Minibinder design against a mycobacterial ANTAR domain-containing protein

The target is an ANTAR domain-containing protein from Mycobacteriaceae, and the sequence used here may be just one domain of it.

Target sequence: MTGMIDEGMEVAIPDLHLAQDKARLGDLDDAVASAWTAMHDSLSSGRCFWTGIATSVLVEALMQRGSEQDLDEAQTAIDRLASAPTEPGFVLNAITVLRLRTLLA

The binder is a minibinder of 72 residues.

Starting design: SNHLSKADIEDFLFFLAYTGKKGIKLSPAVKELVADFVEVVKKSPENQKMAEKIIKEKGISKKDVEKVIKSL

Computed backbone of the complex, before any changes:
């Protein structure tokens, strides 16, 4: 992200937005695919905010689709977030993990 | 502790500004995560100072950010 708030930062955010909209419209295969792409990119970035957001969007889409495999995959995504390295004292991903585990239960 | 790096706050602010500018409807889980971030920034004067600095340095629309925060 090098300068312009409107142009330079939107690459990851449009994918997260698209996934949320697709899930809202019931296009669950597209929603899961978009969320998975966003999560994969966020993990490679190492940026804790993006990993938390992307995991939340993916878990919601998987839960809406709701097959046994989807619920297993949602659990795997939450466990991956729980294991992601963070700076000391960064607690927001842990809170997100607890929230998502509660949703999935 | 409620530590946020400069990068975390910057990503958060860009996400909020984009969301507000485009009028994006956030899902329930994303809303709650965003609300948690808002609280961590609000509770810490250091995080608030960094947020104001980033808004100024990066030209982030305070209006668009506030629009999202009000919708939570």
């Amino acid at each position: 992200m090098t300068g312009m708030i409107d142009e330079g930062m939107e690459v990851a955010i449009p994918d997260l937005h698209l996934a949320q909209d697709k899930a809202r419209l019931g296009d669950l295969d597209d929603a899961v695919a978009s969320a998975w792409t966003a999560m994969h990119d966020s993990l490679s970035s190492g940026r804790c905010f993006w990993t938390g957001i992307a995991t939340s969007v993916l878990v919601e889409a998987l839960m809406q689709r709701g097959s046994e495999q989807d619920l297993d995959e949602a659990q795997t995504a939450i466990d991956r977030l729980a294991s992601a390295p963070t700076e000391p004292g960064f607690v927001l991903n842990a809170i997100t993990v607890l929230r998502l585990r509660t949703l999935l239960a | 502790s409620n530590h946020l790096s400069k990068a975390d706050i910057e990503d958060f602010l860009f996400f909020l500004a984009y969301t507000g500018k485009k009028g994006i409807k956030l899902s329930p889980a994303v809303k709650e995560l965003v609300a948690d971030f808002v609280e961590v920034v609000k509770k810490s004067p250091e995080n608030q100072k960094m947020a104001e600095k980033i808004i100024k340095e990066k030209g982030i629309s305070k209006k668009d950010v506030e629009k999202v925060i009000k919708s939570l």

The site on the target is mostly helical. It includes nonpolar side chains such as I13, F49, W50, I53 and L92, the polar H17 and Q20, and the charged R24, E60 and R99, while target loops contribute R47 and the stretch from E87 to F90. The binder meets it with its first two helices, the loop between them and its N-terminal loop.

All structures and outcomes here are computed by a model, and none is measured. Each variant makes one replacement in the baseline, meaning the best design up to that point, and is compared with it.

For V40D, the predicted effect on binding is neutral. V40, in the binder's second helix, rests against target L92, whereas the aspartate only grazes it, and binder F14 loses contact with target M1. Since a charged side chain can stand in, this nonpolar contact seems to contribute little. The baseline keeps valine.

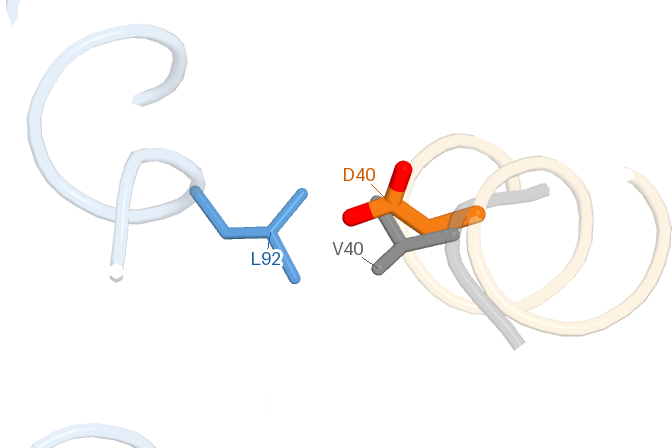
V40D beside target L92, with the old side chain in gray, the new one in orange and target residues in blue. Throughout, dashed lines are the polar contacts of just the one model drawn; the text goes by what most predictions agree on, which may be fewer bonds.

Carrying D11L, the modelled complex appears far less stable than the baseline. D11, in the first helix, forms a salt bridge with target R47 and a hydrogen bond with W50, and lies against F49 and W50. Leucine touches target D6, M9, R47 and W50 but can make neither polar bond. The added nonpolar contact is probably poor compensation, and D11 stays.

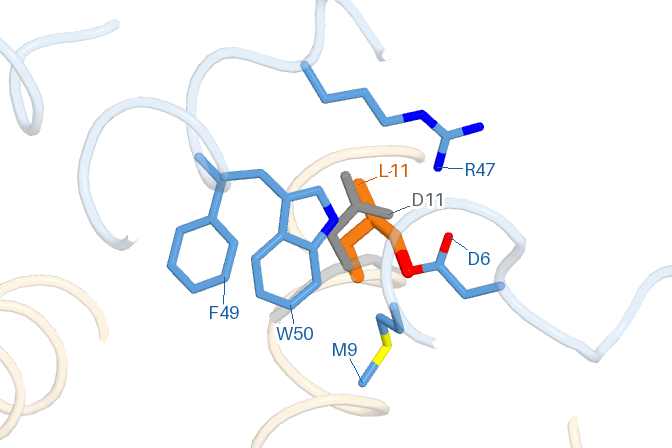
D11L with target D6, M9, R47, F49 and W50.

Given D36M, the model expects plainly diminished binding. D36, in the second helix, pairs with the positive charge of target R99. Methionine gives up that salt bridge to lie along target L92, I95 and R99. Charge pairing appears to be worth more here than wider contact, so the aspartate remains.

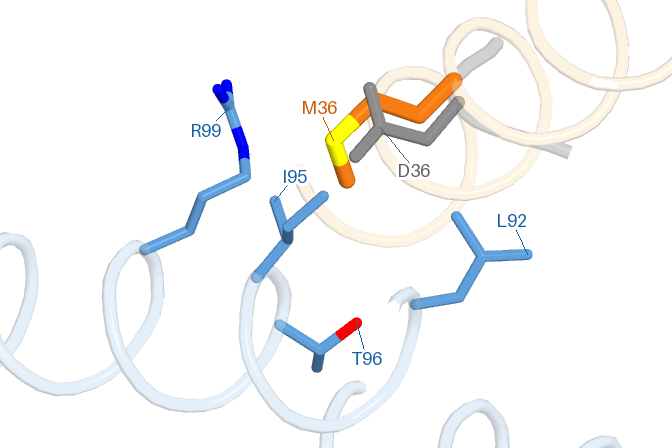
D36M with target L92, I95, T96 and R99.

With K25P included, the binder is predicted to outbind the baseline by a clear margin. The position lies in the loop between the helices, and both lysine and proline sit against target R24, so the contacts do not explain the gain. Proline may steady the loop, and it also removes a positive charge from beside an arginine. K25P is carried forward.

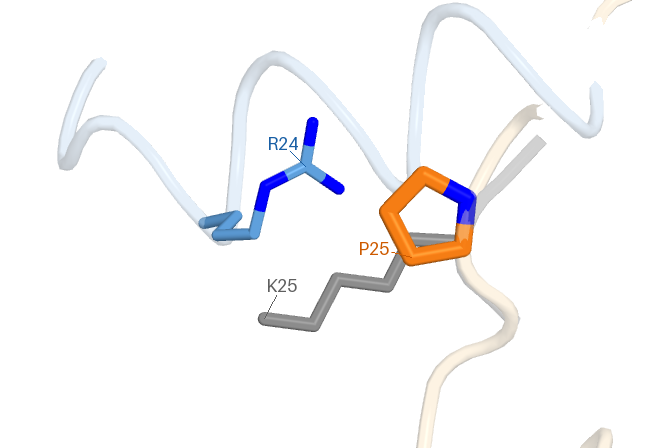
K25P next to target R24.

The computed verdict on S27E is strongly unfavorable. S27, in the same loop, hydrogen bonds through its side chain to target Q20 and E60, and through its backbone to Q20. Glutamate keeps only the backbone bond and brings a negative charge close to E60, while binder V30 shifts from target I53 to V57. Lost bonds and repulsion are the likely causes, and serine is retained.

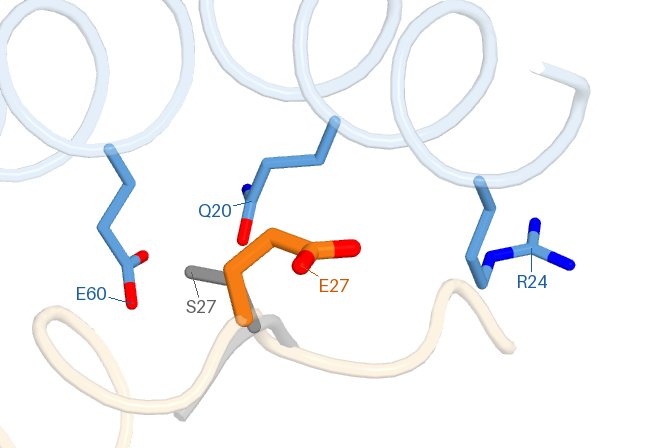
S27E with target Q20, R24 and E60.

The complex carrying F15W is predicted to be much less stable than the baseline. F15, in the first helix, sits among target I13, H17, F49, W50 and I53. Tryptophan reaches the same residues, but binder S27 loses its side-chain hydrogen bond and close fit with target Q20. The larger ring may disturb how the binder seats, and the replacement is dropped.

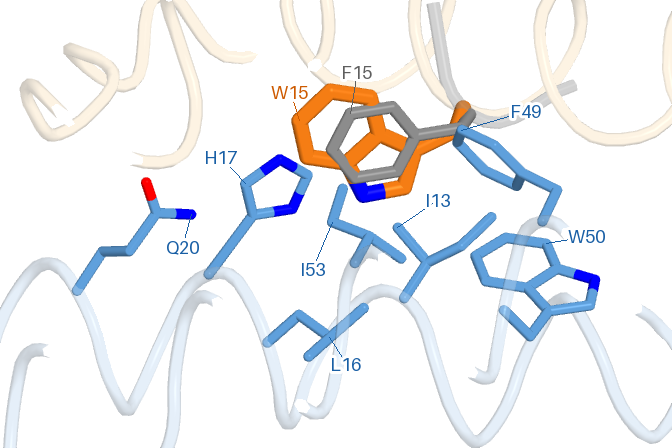
F15W among target I13, L16, H17, Q20, F49, W50 and I53.

Given D11L again, now on the baseline containing P25, expected binding is sharply diminished. Leucine lies against target M9, R47 and W50, once more without the salt bridge or hydrogen bond, and binder D8 comes away from target F90. The repeat supports a need for the aspartate's polar bonds, and D11 is kept.

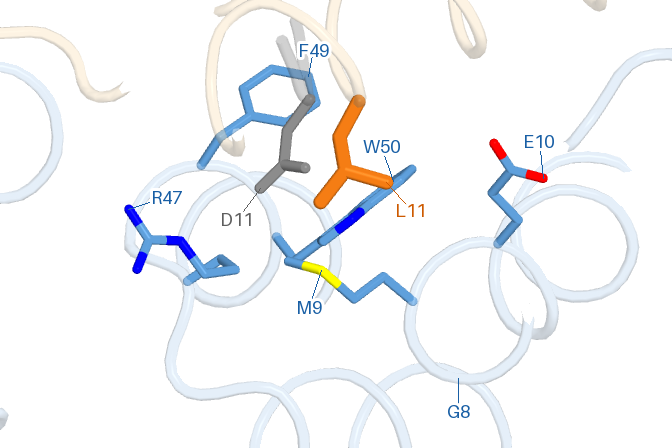
D11L with target G8, M9, E10, R47, F49 and W50.

With V30L, the binder is expected to fall far short of the baseline. V30, early in the second helix, fits against target Q20 and I53. Leucine keeps both and extends to V57, while binder S27 loses some of its contact with Q20. The space may be too tight for a longer side chain, so valine stays.

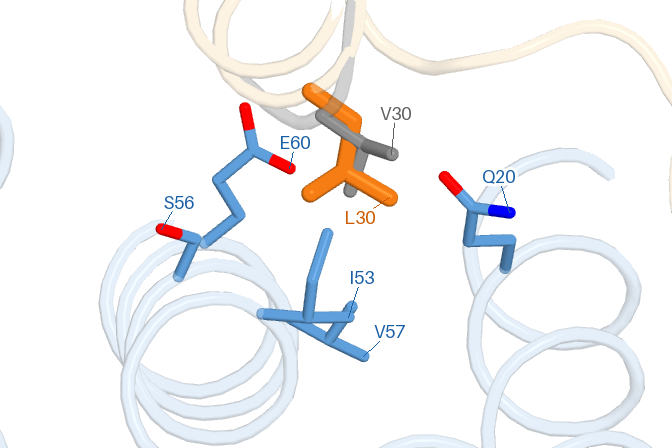
V30L with target Q20, I53, S56, V57 and E60.

For V34L, the predicted effect is plainly favorable. V34, one turn further along that helix, has no lasting contact with the target, whereas leucine reaches target F49. The same substitution that fares badly at position 30 seems here to fill spare room beside an aromatic ring. V34L joins the baseline.

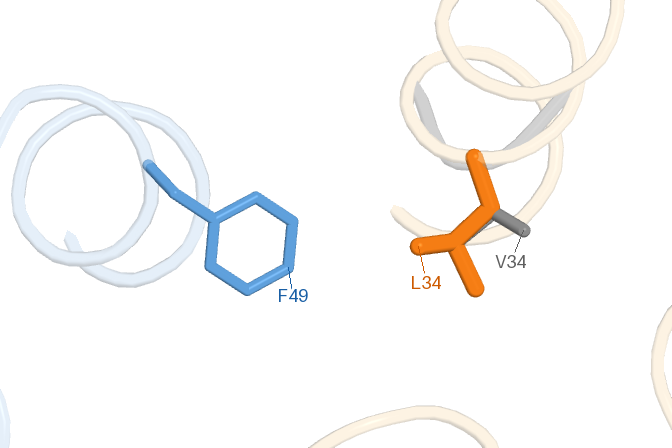
V34L next to target F49.

Carrying F15W on this updated baseline, the modelled complex appears far less stable. Tryptophan retains all of phenylalanine's partners and adds target L16, and binder L33 gains target T96, but binder V30 loses target I53. In both attempts a contact elsewhere gives way, which suggests that the ring is too bulky. F15 remains.

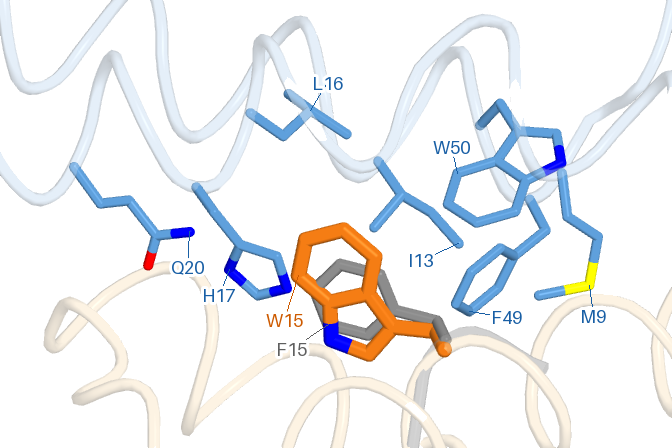
F15W among target M9, I13, L16, H17, Q20, F49 and W50.

Given T19I, the model expects greatly diminished binding. T19, in the first helix, lies against target H17 and hydrogen bonds to it. Isoleucine has no hydroxyl and makes no persistent target contact. Binder F15 also loses target I13, and binder S27 its side-chain bond to target Q20, so the threonine may help align its neighbors. It is retained.

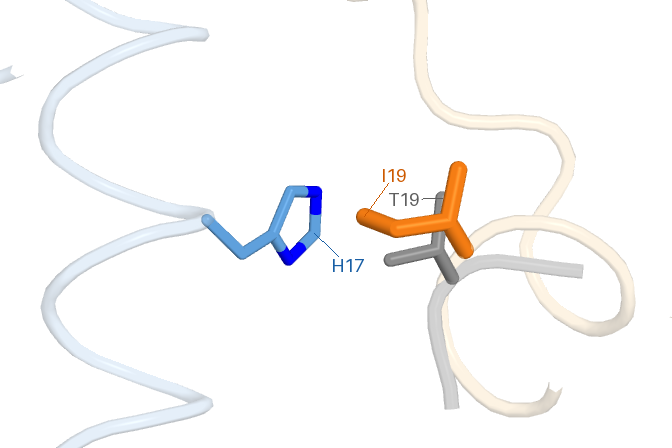
T19I next to target H17.

With L4I included, predicted binding tracks the baseline closely. In the N-terminal loop, leucine and isoleucine both rest on target F90. This contact apparently accepts either shape of nonpolar side chain, and the baseline is unchanged.

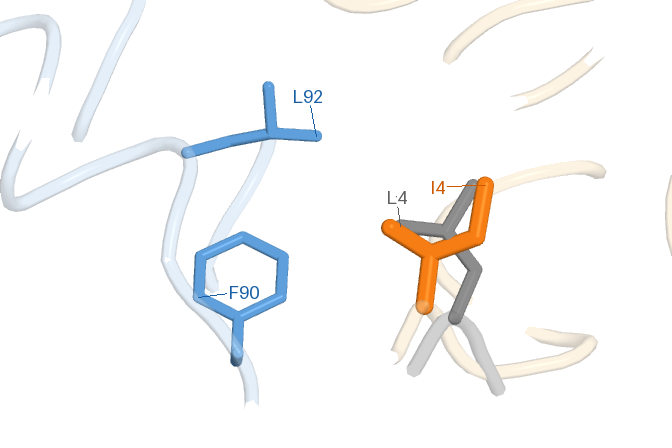
L4I with target F90 and L92.

The computed verdict on D11E is heavily unfavorable. Glutamate preserves the salt bridge with target R47 and the contacts with F49 and W50, and adds M9, but the hydrogen bond to W50 disappears. Leucine lacks that bond too, so charge alone seems insufficient. Aspartate, which stays, probably has the length needed to engage R47 and W50 together.

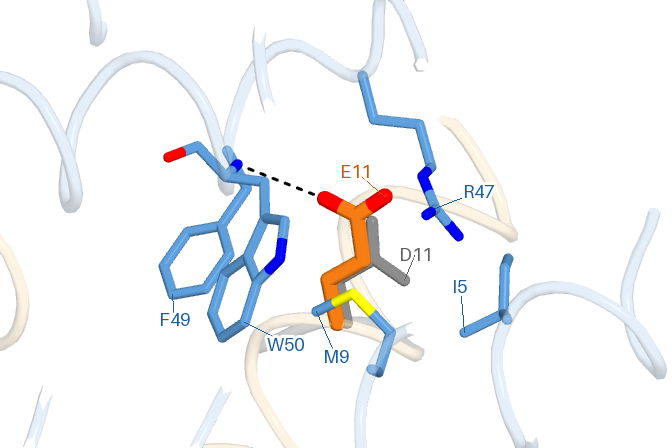
D11E with target I5, M9, R47, F49 and W50.

Carrying E32Q, the modelled complex appears about as stable as the baseline. E32, in the second helix, forms a salt bridge with target R99, and glutamine stays against the arginine without one. This bridge seems dispensable, perhaps because binder D36 also pairs with R99. The replacement is not adopted.

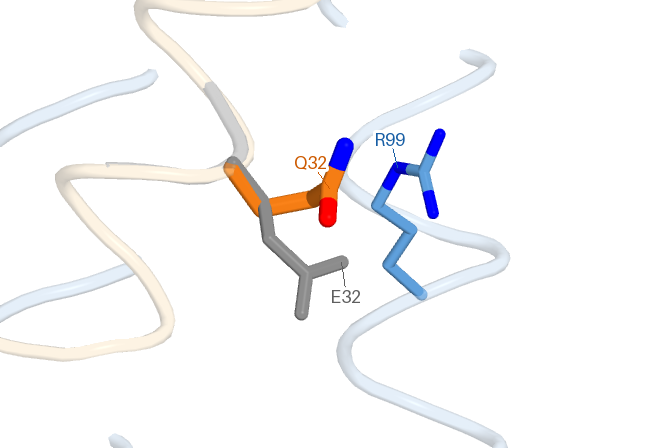
E32Q next to target R99.

Given E10T, expected binding is essentially unaltered. E10, in the first helix, only brushes target R47 in this baseline, and threonine has no regular contact with the target. There seems to be little to lose, and E10 is left in place.

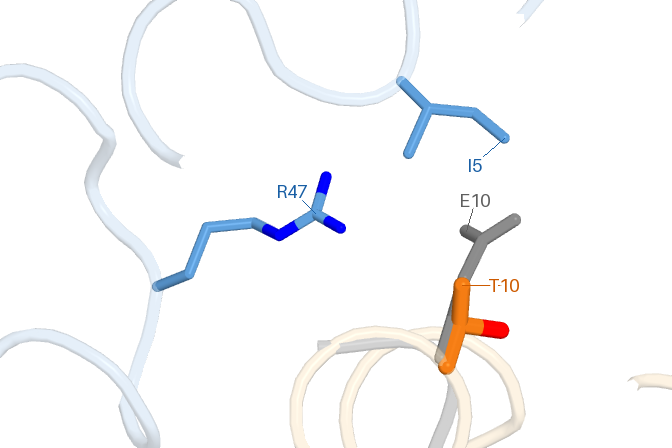
E10T with target I5 and R47.

With N2W, the binder is predicted to perform much like the baseline. N2, in the N-terminal loop, makes only glancing contact with target G89 and V91, whereas tryptophan settles against V91 and I95. The contacts do not explain the lack of gain, though a chain end may be too mobile to profit from them. Asparagine stays.

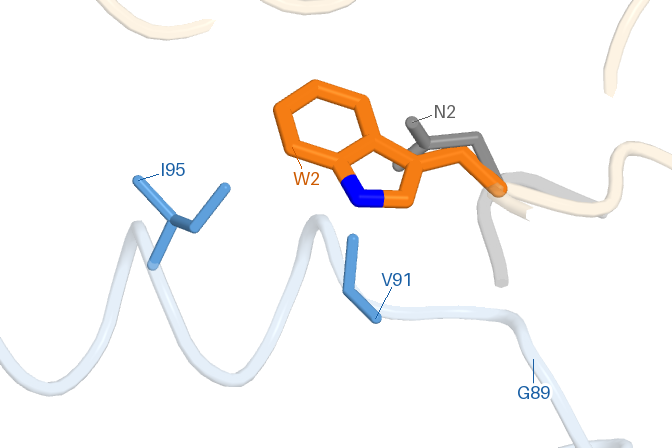
N2W with target G89, V91 and I95.

For E32D, the predicted effect is neutral. The shorter aspartate keeps the negative charge and still touches target R99, but no longer forms the salt bridge. This agrees with E32Q in suggesting that the bridge matters little, and the baseline keeps glutamate.

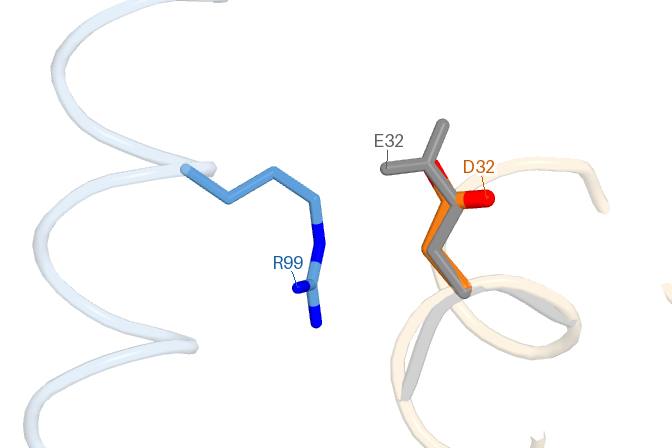
E32D next to target R99.

The complex carrying F37Q is predicted to be far less stable than the baseline. F37, in the second helix, lies against target F49, F90 and L92. Glutamine still touches F49 and L92 but not F90, and binder V40 loses target L92. A flexible polar side chain is probably a poor substitute for a ring on this nonpolar patch, so the replacement is discarded.

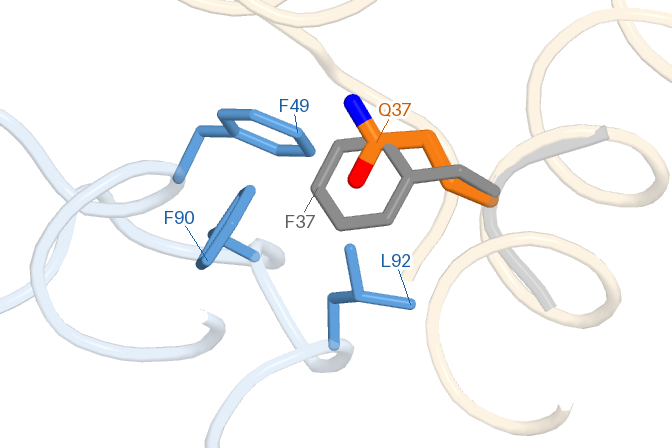
F37Q with target F49, F90 and L92.

Given F37Y, the model expects plainly improved binding. Tyrosine keeps the ring against target F49 and L92, although it loses F90 and binder E32 loses its salt bridge with target R99. Glutamine gives up F90 as well, so its poor showing more likely reflects the missing ring. No new contact accounts for tyrosine's advantage over phenylalanine. F37Y is carried forward.

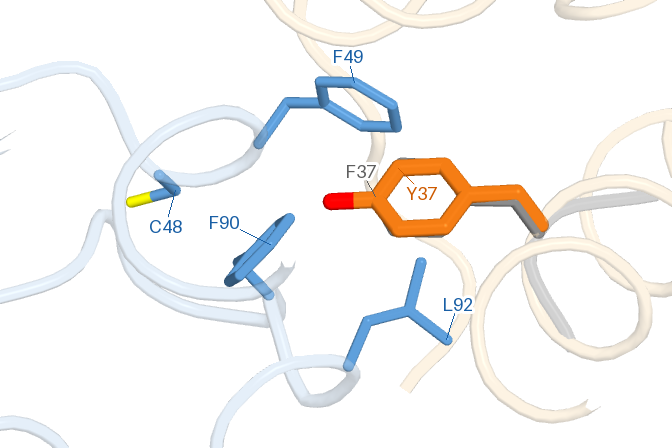
F37Y with target C48, F49, F90 and L92.

The best design overall is K25P/V34L/F37Y. It is predicted to bind far better than the starting design, and the model is confident about its interface.

Final design: SNHLSKADIEDFLFFLAYTGKKGIPLSPAVKELLADYVEVVKKSPENQKMAEKIIKEKGISKKDVEKVIKSL

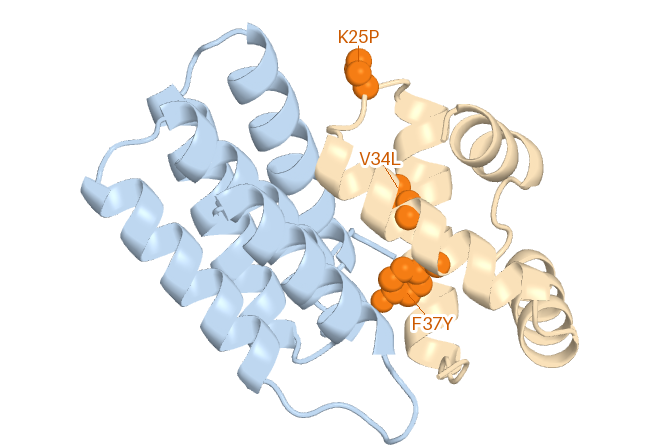
The whole final complex, with the target in pale blue, the binder in pale orange and the side chains that differ from the start as orange spheres.

The predictions favor a binder that covers the nonpolar surface around target F49 with closely sized side chains. That means phenylalanine at binder position 15, against target I13, F49, W50 and I53, and the compact valine at 30, against Q20 and I53. It also means leucine at 34, long enough to reach F49, and an aromatic ring at 37, preferably tyrosine, against F49 and L92. In the connecting loop, proline is preferred to lysine at 25, beside target R24.

The model also favors short polar side chains matched to particular partners: binder D11 with target R47 and W50, binder T19 with target H17, binder S27 with target Q20 and E60, and binder D36 with target R99. Binder positions 2, 4, 10, 32 and 40 tolerate the replacements tried, without predicted benefit. On this evidence, the changes to avoid are extra bulk at 15 or 30, a longer acid at 11, a negative charge at 27 beside target E60, loss of the ring at 37, and exchanging the polar bonds at 11, 19 or 36 for a nonpolar side chain.